Student: The target is a bacterial addiction module antidote protein of the HigA family: MPGKSKSRTTTSRGVVRRLPKKRPPTHPGEMLLEEFLQPMGISQSAFAQRLGVSYPRLNEIVNGHRSVTPDTALRLAQVLGMSADFWLGLQQDWDLWQAMHGDGAEEISRLEPIVHGGT

The starting binder is this nanobody: EVQLVESGGGTVQPGGSLRLSCEVSGTGISIINLGWDRQAPGKQRELVATINAVGITKYADSVKGRFAISRDKDKNTVYLEMNNLKPEDTAVYYCDVLYFDLSLRRVLRSWGQGTQVTVSS

Co-folded model of the target and the binder:
Amino acid sequence: MPGKSKSRTTTSRGVVRRLPKKRPPTHPGEMLLEEFLQPMGISQSAFAQRLGVSYPRLNEIVNGHRSVTPDTALRLAQVLGMSADFWLGLQQDWDLWQAMHGDGAEEISRLEPIVHGGT
Amino acid sequence: EVQLVESGGGTVQPGGSLRLSCEVSGTGISIINLGWDRQAPGKQRELVATINAVGITKYADSVKGRFAISRDKDKNTVYLEMNNLKPEDTAVYYCDVLYFDLSLRRVLRSWGQGTQVTVSS
């Protein structure tokens, strides 16, 4: 129970500001583009060179079609100063949401728990 | 855990100035964006100004040219300098932080308790 933080903060898991539950979490590529590249005025081509990756690799991340790997997360941390844990955390949230709403979700929901309290 | 301590609100005449400050503290966090929201009576909360991790600022159209946001990196303090205040600026102003919590591994948004700004004669 984070009692003291609740007296001074209004924490939201994305629901309190009336974001629908149906929306996916922010992909790390969207975070990178909207909160870093666009405000900095840096093109994806120029940033790919700074990051030491190919333009297609960066473009696919920005468009949400490629995952941020640990290698990419470490590169982003070095260049932008946000930790690798930040970038990987965003990727983890995205991957989990995709799995929960993807083709295998119904099969997973049918798995029987081993723990008796899970009835 | 994030704690937000706001100060600097008060009552001023139209055309006056105020400077709000917000000290952001906490361990195990990475700050993505800092800013100020406001809520006037009977209205929805609106974004006033933000400053991101690399120092880029954004402003609501209604305050451009009159308000300035800045950040003291040493103290993790964000300021809102408000000039040429108008009655329509009357609102509760909330410090607004978007951050990554390293232990929870989550992006979270928190607001302070708010500070009242009143512009009237």

How does it sit on the target?

Tutor: It has no reliable placement. All structures and binding effects here are computed, not measured. Numbering runs sequentially along each chain, without an antibody scheme, and residues are the binder's unless assigned to the target.

Student: The first round tries V107->A/S110->N in CDR3. What happens?

Tutor: It comes out behind the start in the prediction. Neither design settles into a pose, so contacts cannot explain why.

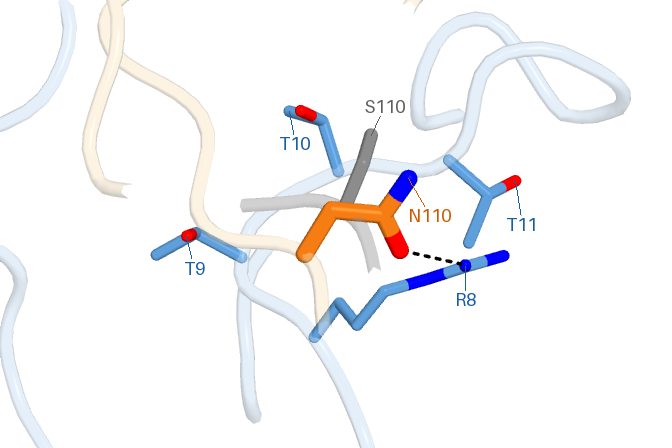
S110->N with target residues R8 to T11, showing the old side chain in gray, the new in orange and the target in blue. Each close-up shows one of several predicted models, with close polar atoms joined by dashes; some don't hold up in repeat predictions, and the text doesn't count them.

Student: What about A53->F/I56->M in CDR2?

Tutor: Predicted affinity is lower, and the placement stays uncertain.

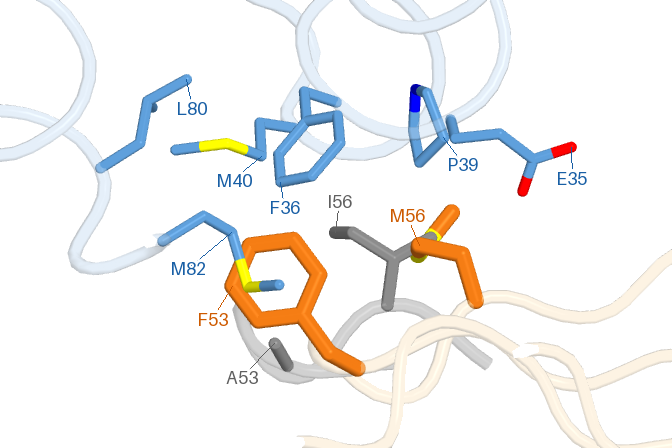
A53->F/I56->M with target residues F36, P39, M40 and M82.

Student: And Y99->I/R105->N in CDR3?

Tutor: That is predicted to bind worse, again without a pose to interpret. The start remains the current lead.

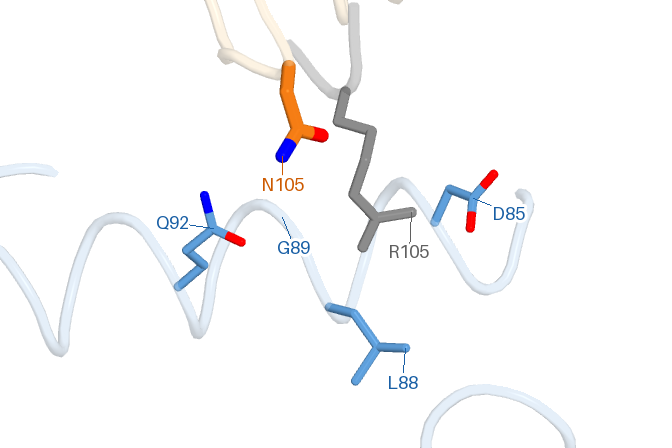
R105->N with target residues D85, G89 and Q92.

Student: How does N33->S/L98->Y, spanning CDR1 and CDR3, fare?

Tutor: The modelled interface improves, making this the current lead. A definite pose appears, with Y98 against target E35 and S33 making no lasting contact. The ring may add useful surface, or the smaller serine may fit more easily; the pair doesn't separate them.

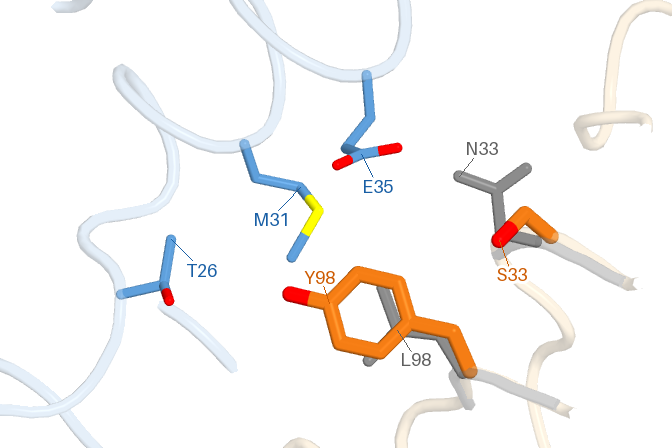
N33->S/L98->Y with target residues T26, M31 and E35, the old binder overlaid on the new pose.

Student: Next comes Y98->I/L102->R/R105->K. What do those residues touch beforehand?

Tutor: Y98 rests on target E35, L102 on target D85, and R105 hydrogen-bonds to target Q92. The variant comes out far behind in the prediction and loses its defined pose. Several contacting side chains change together, so none can be singled out.

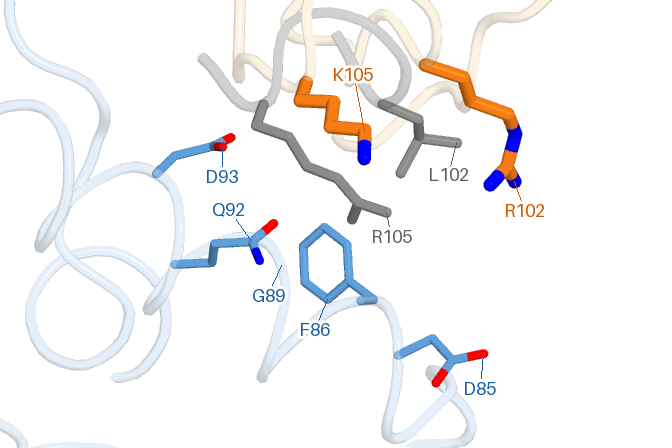
L102->R/R105->K with target residues D85, Q92 and D93.

Student: And A53->M/R105->G/R109->I?

Tutor: A53 lies against target M82 and R105 against target Q92, while R109 has no consistent partner. Predicted affinity is much lower, with no dependable pose. Methionine may crowd a spot that suits alanine, and glycine has no side chain to replace arginine's.

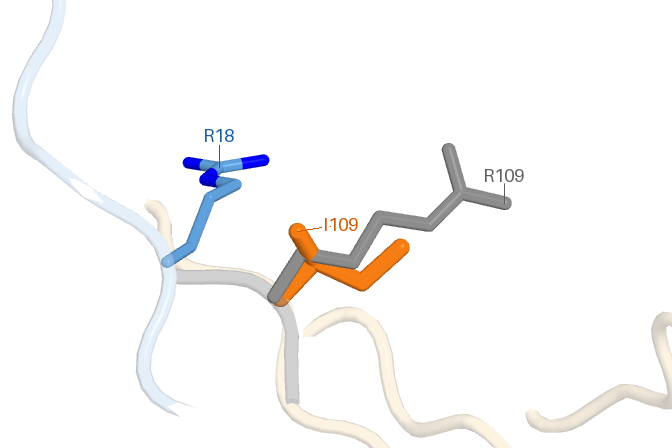
R109->I with target R18, the variant overlaid on the earlier pose.

Student: What does Y98->L/R105->S do?

Tutor: It replaces side chains touching target E35 and Q92, and is predicted to destabilize the complex greatly. The placement becomes uncertain. Serine is probably too short for arginine's hydrogen bond, though the leucine could also contribute.

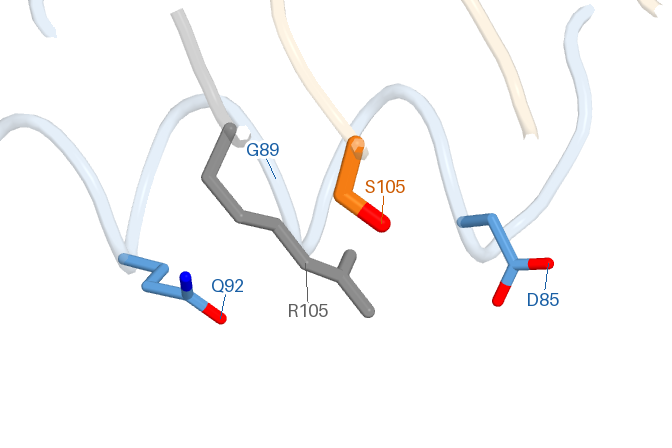
R105->S with target residues D85, G89 and Q92.

Student: How about A53->N/Y98->L/V107->I?

Tutor: A53 meets target M82, Y98 meets target E35, and V107 grazes target M31 and L90. The modelled interface deteriorates sharply, leaving no clear pose. Polar asparagine may suit the target's methionine poorly, but that change isn't isolated.

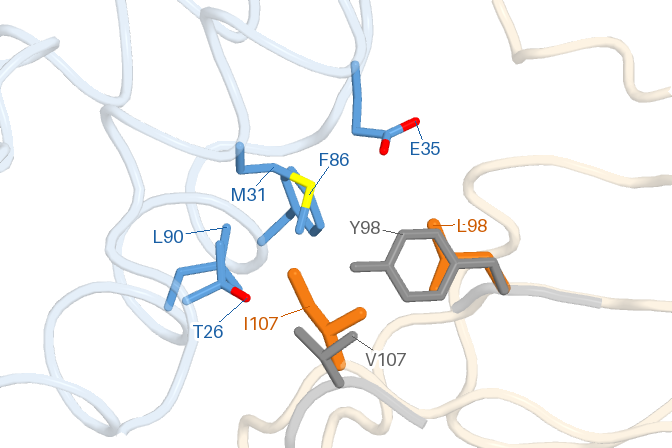
Y98->L/V107->I with target residues M31, E35 and L90, the variant overlaid on the earlier pose.

Student: The next round is I56->A/F100->Y. Where do they sit?

Tutor: I56 in CDR2 covers target P39 and M40, and F100 in CDR3 lies on target F86, G89 and L90. The pair is predicted to bind better and joins N33->S/L98->Y in the current lead.

A56 and Y100 keep those contacts, and Y100 adds a hydrogen bond to target D93. Tyrosine seems suited to a hydrophobic patch with an acidic edge, offering a ring to one and a hydroxyl to the other. The pose also shifts: I32 gains target F36, K58 gains target P39, and R105 bonds to the backbone of target G89. Meanwhile E1 loses its salt bridge to target R17, and V54 leaves target F36. Either change could drive this repositioning.

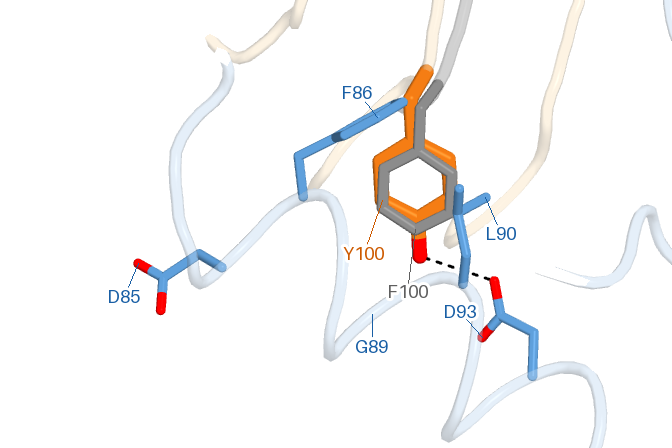
F100->Y with target residues F86, G89, L90 and D93.

Student: What follows from S33->E/Y100->W?

Tutor: S33 only brushes target E35, while Y100 has the contacts just described. Predicted affinity is far lower. E33 puts a negative charge beside target E35, and W100 keeps target F86 and G89 but loses target L90 and D93. As the pose moves, K58 and V107 lose their packing too. Charge repulsion and the missing hydrogen bond are both plausible causes.

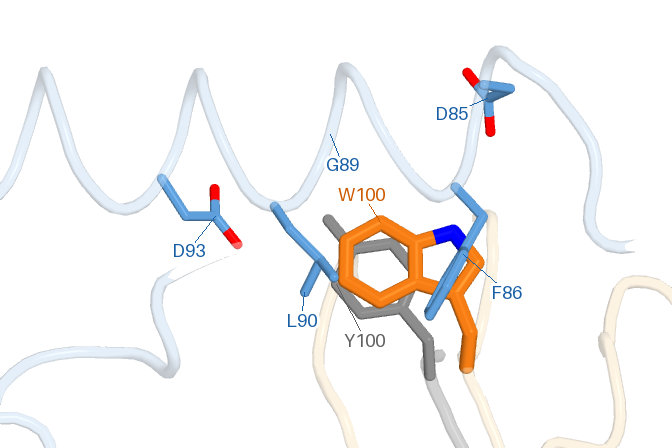
Y100->W with target residues F86, G89, L90 and D93.

Student: And K58->E/Y98->H/V107->Y?

Tutor: In the current lead, K58 leans on target P39, Y98 on target M31 and E35, and V107 on target M31. This variant is predicted to bind much worse and cannot be placed reliably. Glutamate may be unwelcome near an acidic surface, or tyrosine too bulky at 107, but no contacts confirm either idea.

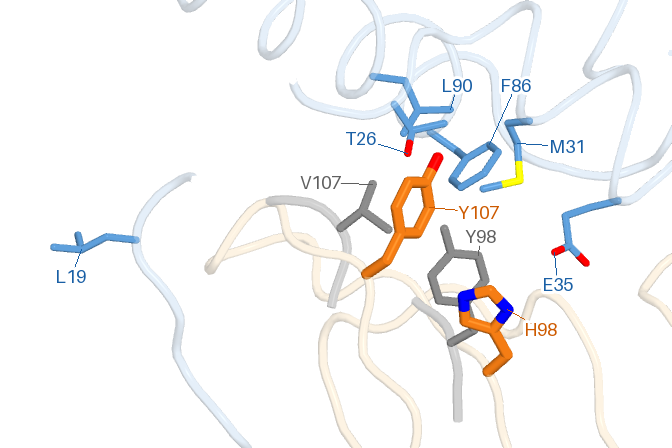
Y98->H/V107->Y with target residues M31, E35 and L90.

Student: What about R105->K/R109->Q?

Tutor: R105 hydrogen-bonds to target G89 and Q92 and forms a salt bridge with target D93; R109 skims target V15 and V16. The variant comes out behind in the prediction. In a shifted pose, K105 scarcely reaches target Q92 and D93, Q109 has no steady partner, and Y100 loses target D93. Positive charge alone seems insufficient: arginine's branched tip can bridge partners that lysine's single amine cannot. The change at 109 may matter too.

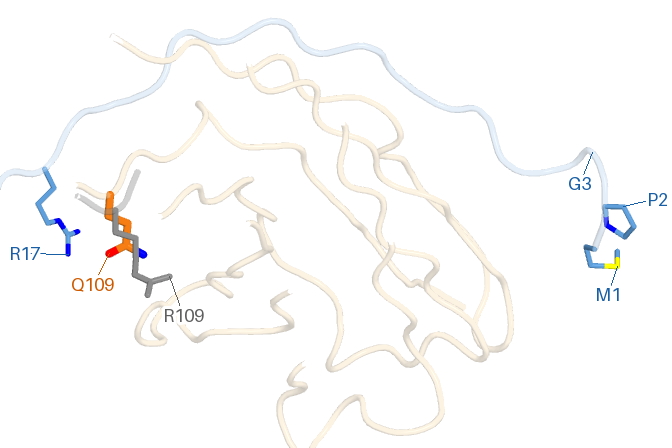
R109->Q with target residues M1, P2, G3 and R17.

Student: How does I32->T/R105->H/R109->S do?

Tutor: Along with those same arginines, it replaces I32 of CDR1, which nestles among target M31, E35, F36 and F86. The modelled interface deteriorates severely, and no trustworthy pose remains. Threonine probably fills that largely hydrophobic site poorly, while histidine lacks arginine's reach.

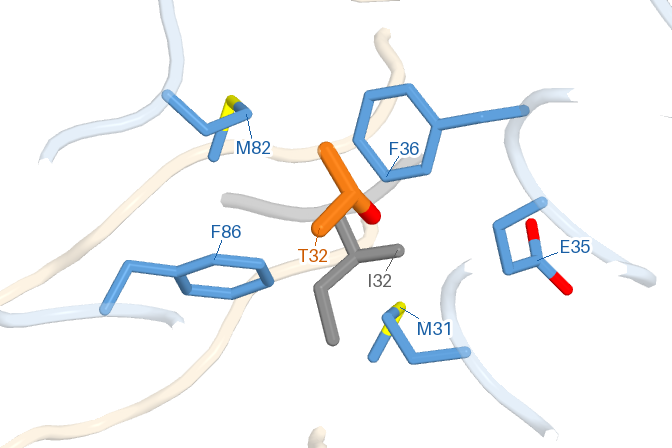
I32->T with target residues M31, E35, F36 and F86.

Student: And S30->T/Y98->L/L102->Y?

Tutor: S30 lightly touches target M82 and F86, Y98 rests on target M31 and E35, and L102 now has no consistent contact. The changes are predicted to stabilize the complex, and all enter the current lead.

T30 packs against target M82 and F86, plausibly through its extra methyl group. L98 keeps target E35, and Y102 grazes target S83, D85 and F86. The pose adjusts, bringing R105 against target D93 and taking Y100 off target G89. Credit can't be divided, but tyrosine at 98 is evidently dispensable in this setting.

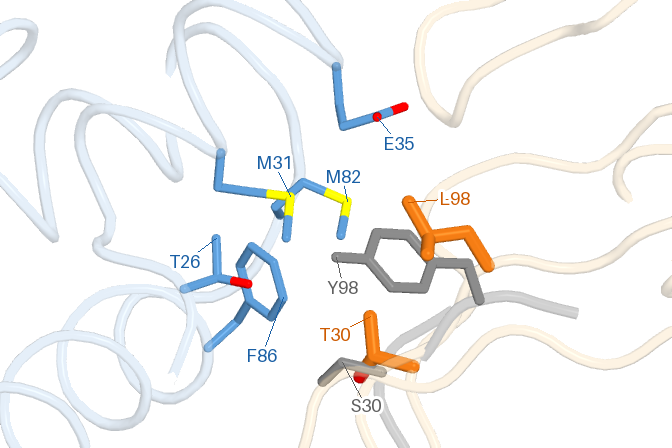
S30->T/Y98->L with target residues M31, E35, M82 and F86.

Student: What happens with T30->S/A56->G/Y100->F?

Tutor: T30 sits on target M82 and F86, A56 on target P39 and M40, and Y100 bonds to target D93. Predicted affinity is much lower. S30 and G56 make only glancing contact, and F100 keeps its packing without the hydrogen bond. The pose shifts, pressing Y102 against target D85 and F86 but pulling V107 off target M31. Each change removes just a methyl or hydroxyl, suggesting that these small groups matter collectively.

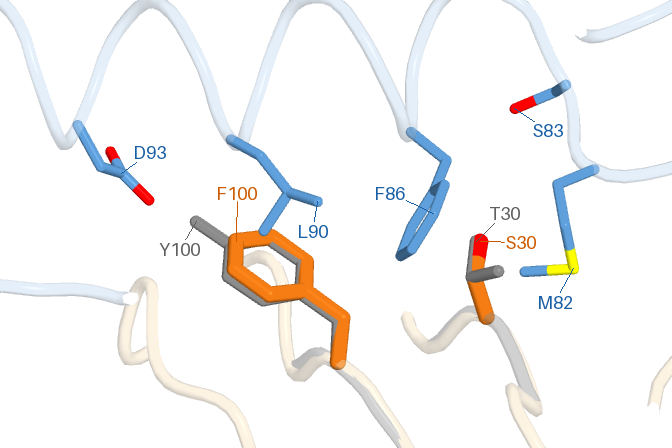
T30->S/Y100->F with target residues M82, F86 and D93, the old binder overlaid on the new pose.

Student: And G28->D/A56->N/R105->D?

Tutor: G28 in CDR1 has no regular partner, A56 touches target P39 and M40, and R105 links target G89, Q92 and D93. The variant falls far behind in the prediction, with no settled pose. Aspartate at 105 would probably repel target D93, and asparagine may suit the nonpolar patch poorly.

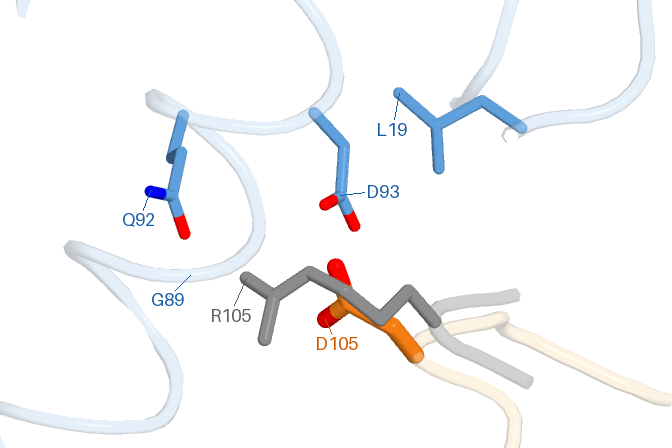
R105->D with target residues G89, Q92 and D93, the variant overlaid on the earlier pose.

Student: Which design is best overall?

Tutor: The one carrying S30->T/N33->S/I56->A/F100->Y/L102->Y, with position 98 back to leucine. It is predicted to bind far better than the start, with a confidently modelled interface. Its sequence is: EVQLVESGGGTVQPGGSLRLSCEVSGTGITIISLGWDRQAPGKQRELVATINAVGATKYADSVKGRFAISRDKDKNTVYLEMNNLKPEDTAVYYCDVLYYDYSLRRVLRSWGQGTQVTVSS

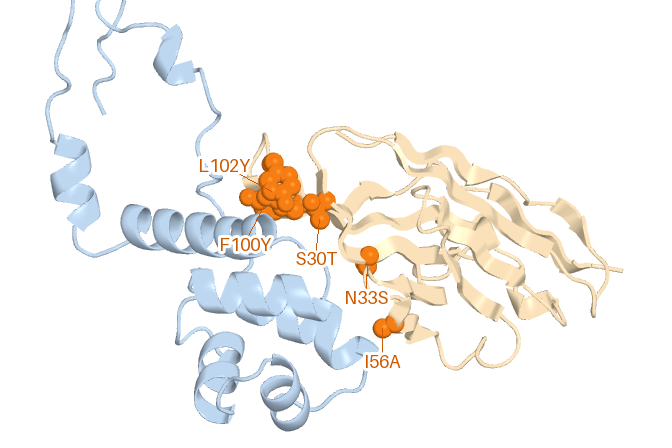
The final complex, with the target pale blue, the binder pale orange and side chains that differ from the start as orange spheres.

Student: So what does this target want from a binder?

Tutor: The predictions favor compact nonpolar packing on a mostly helical surface. In CDR1, T30 covers target M82 and F86, and I32 fits among target M31, E35, F36 and F86. In CDR2, V54, A56 and K58 together cover target P39, M40 and L80, while N52 hydrogen-bonds to the backbone of target E35. In CDR3, L98 and V107 rest on target E35 and M31, respectively.

They also favor specific polar partners for target D93: tyrosine at 100, whose ring lies on target F86 and L90, and arginine at 105, which also bonds to target G89 and Q92. Every variant replacing R105 or enlarging A53 is predicted to bind worse. The predictions likewise argue against acidic residues near target E35 or D93, a small polar residue at 32, and trimming T30 or A56. Since changes always come in groups, each single-position preference remains an inference.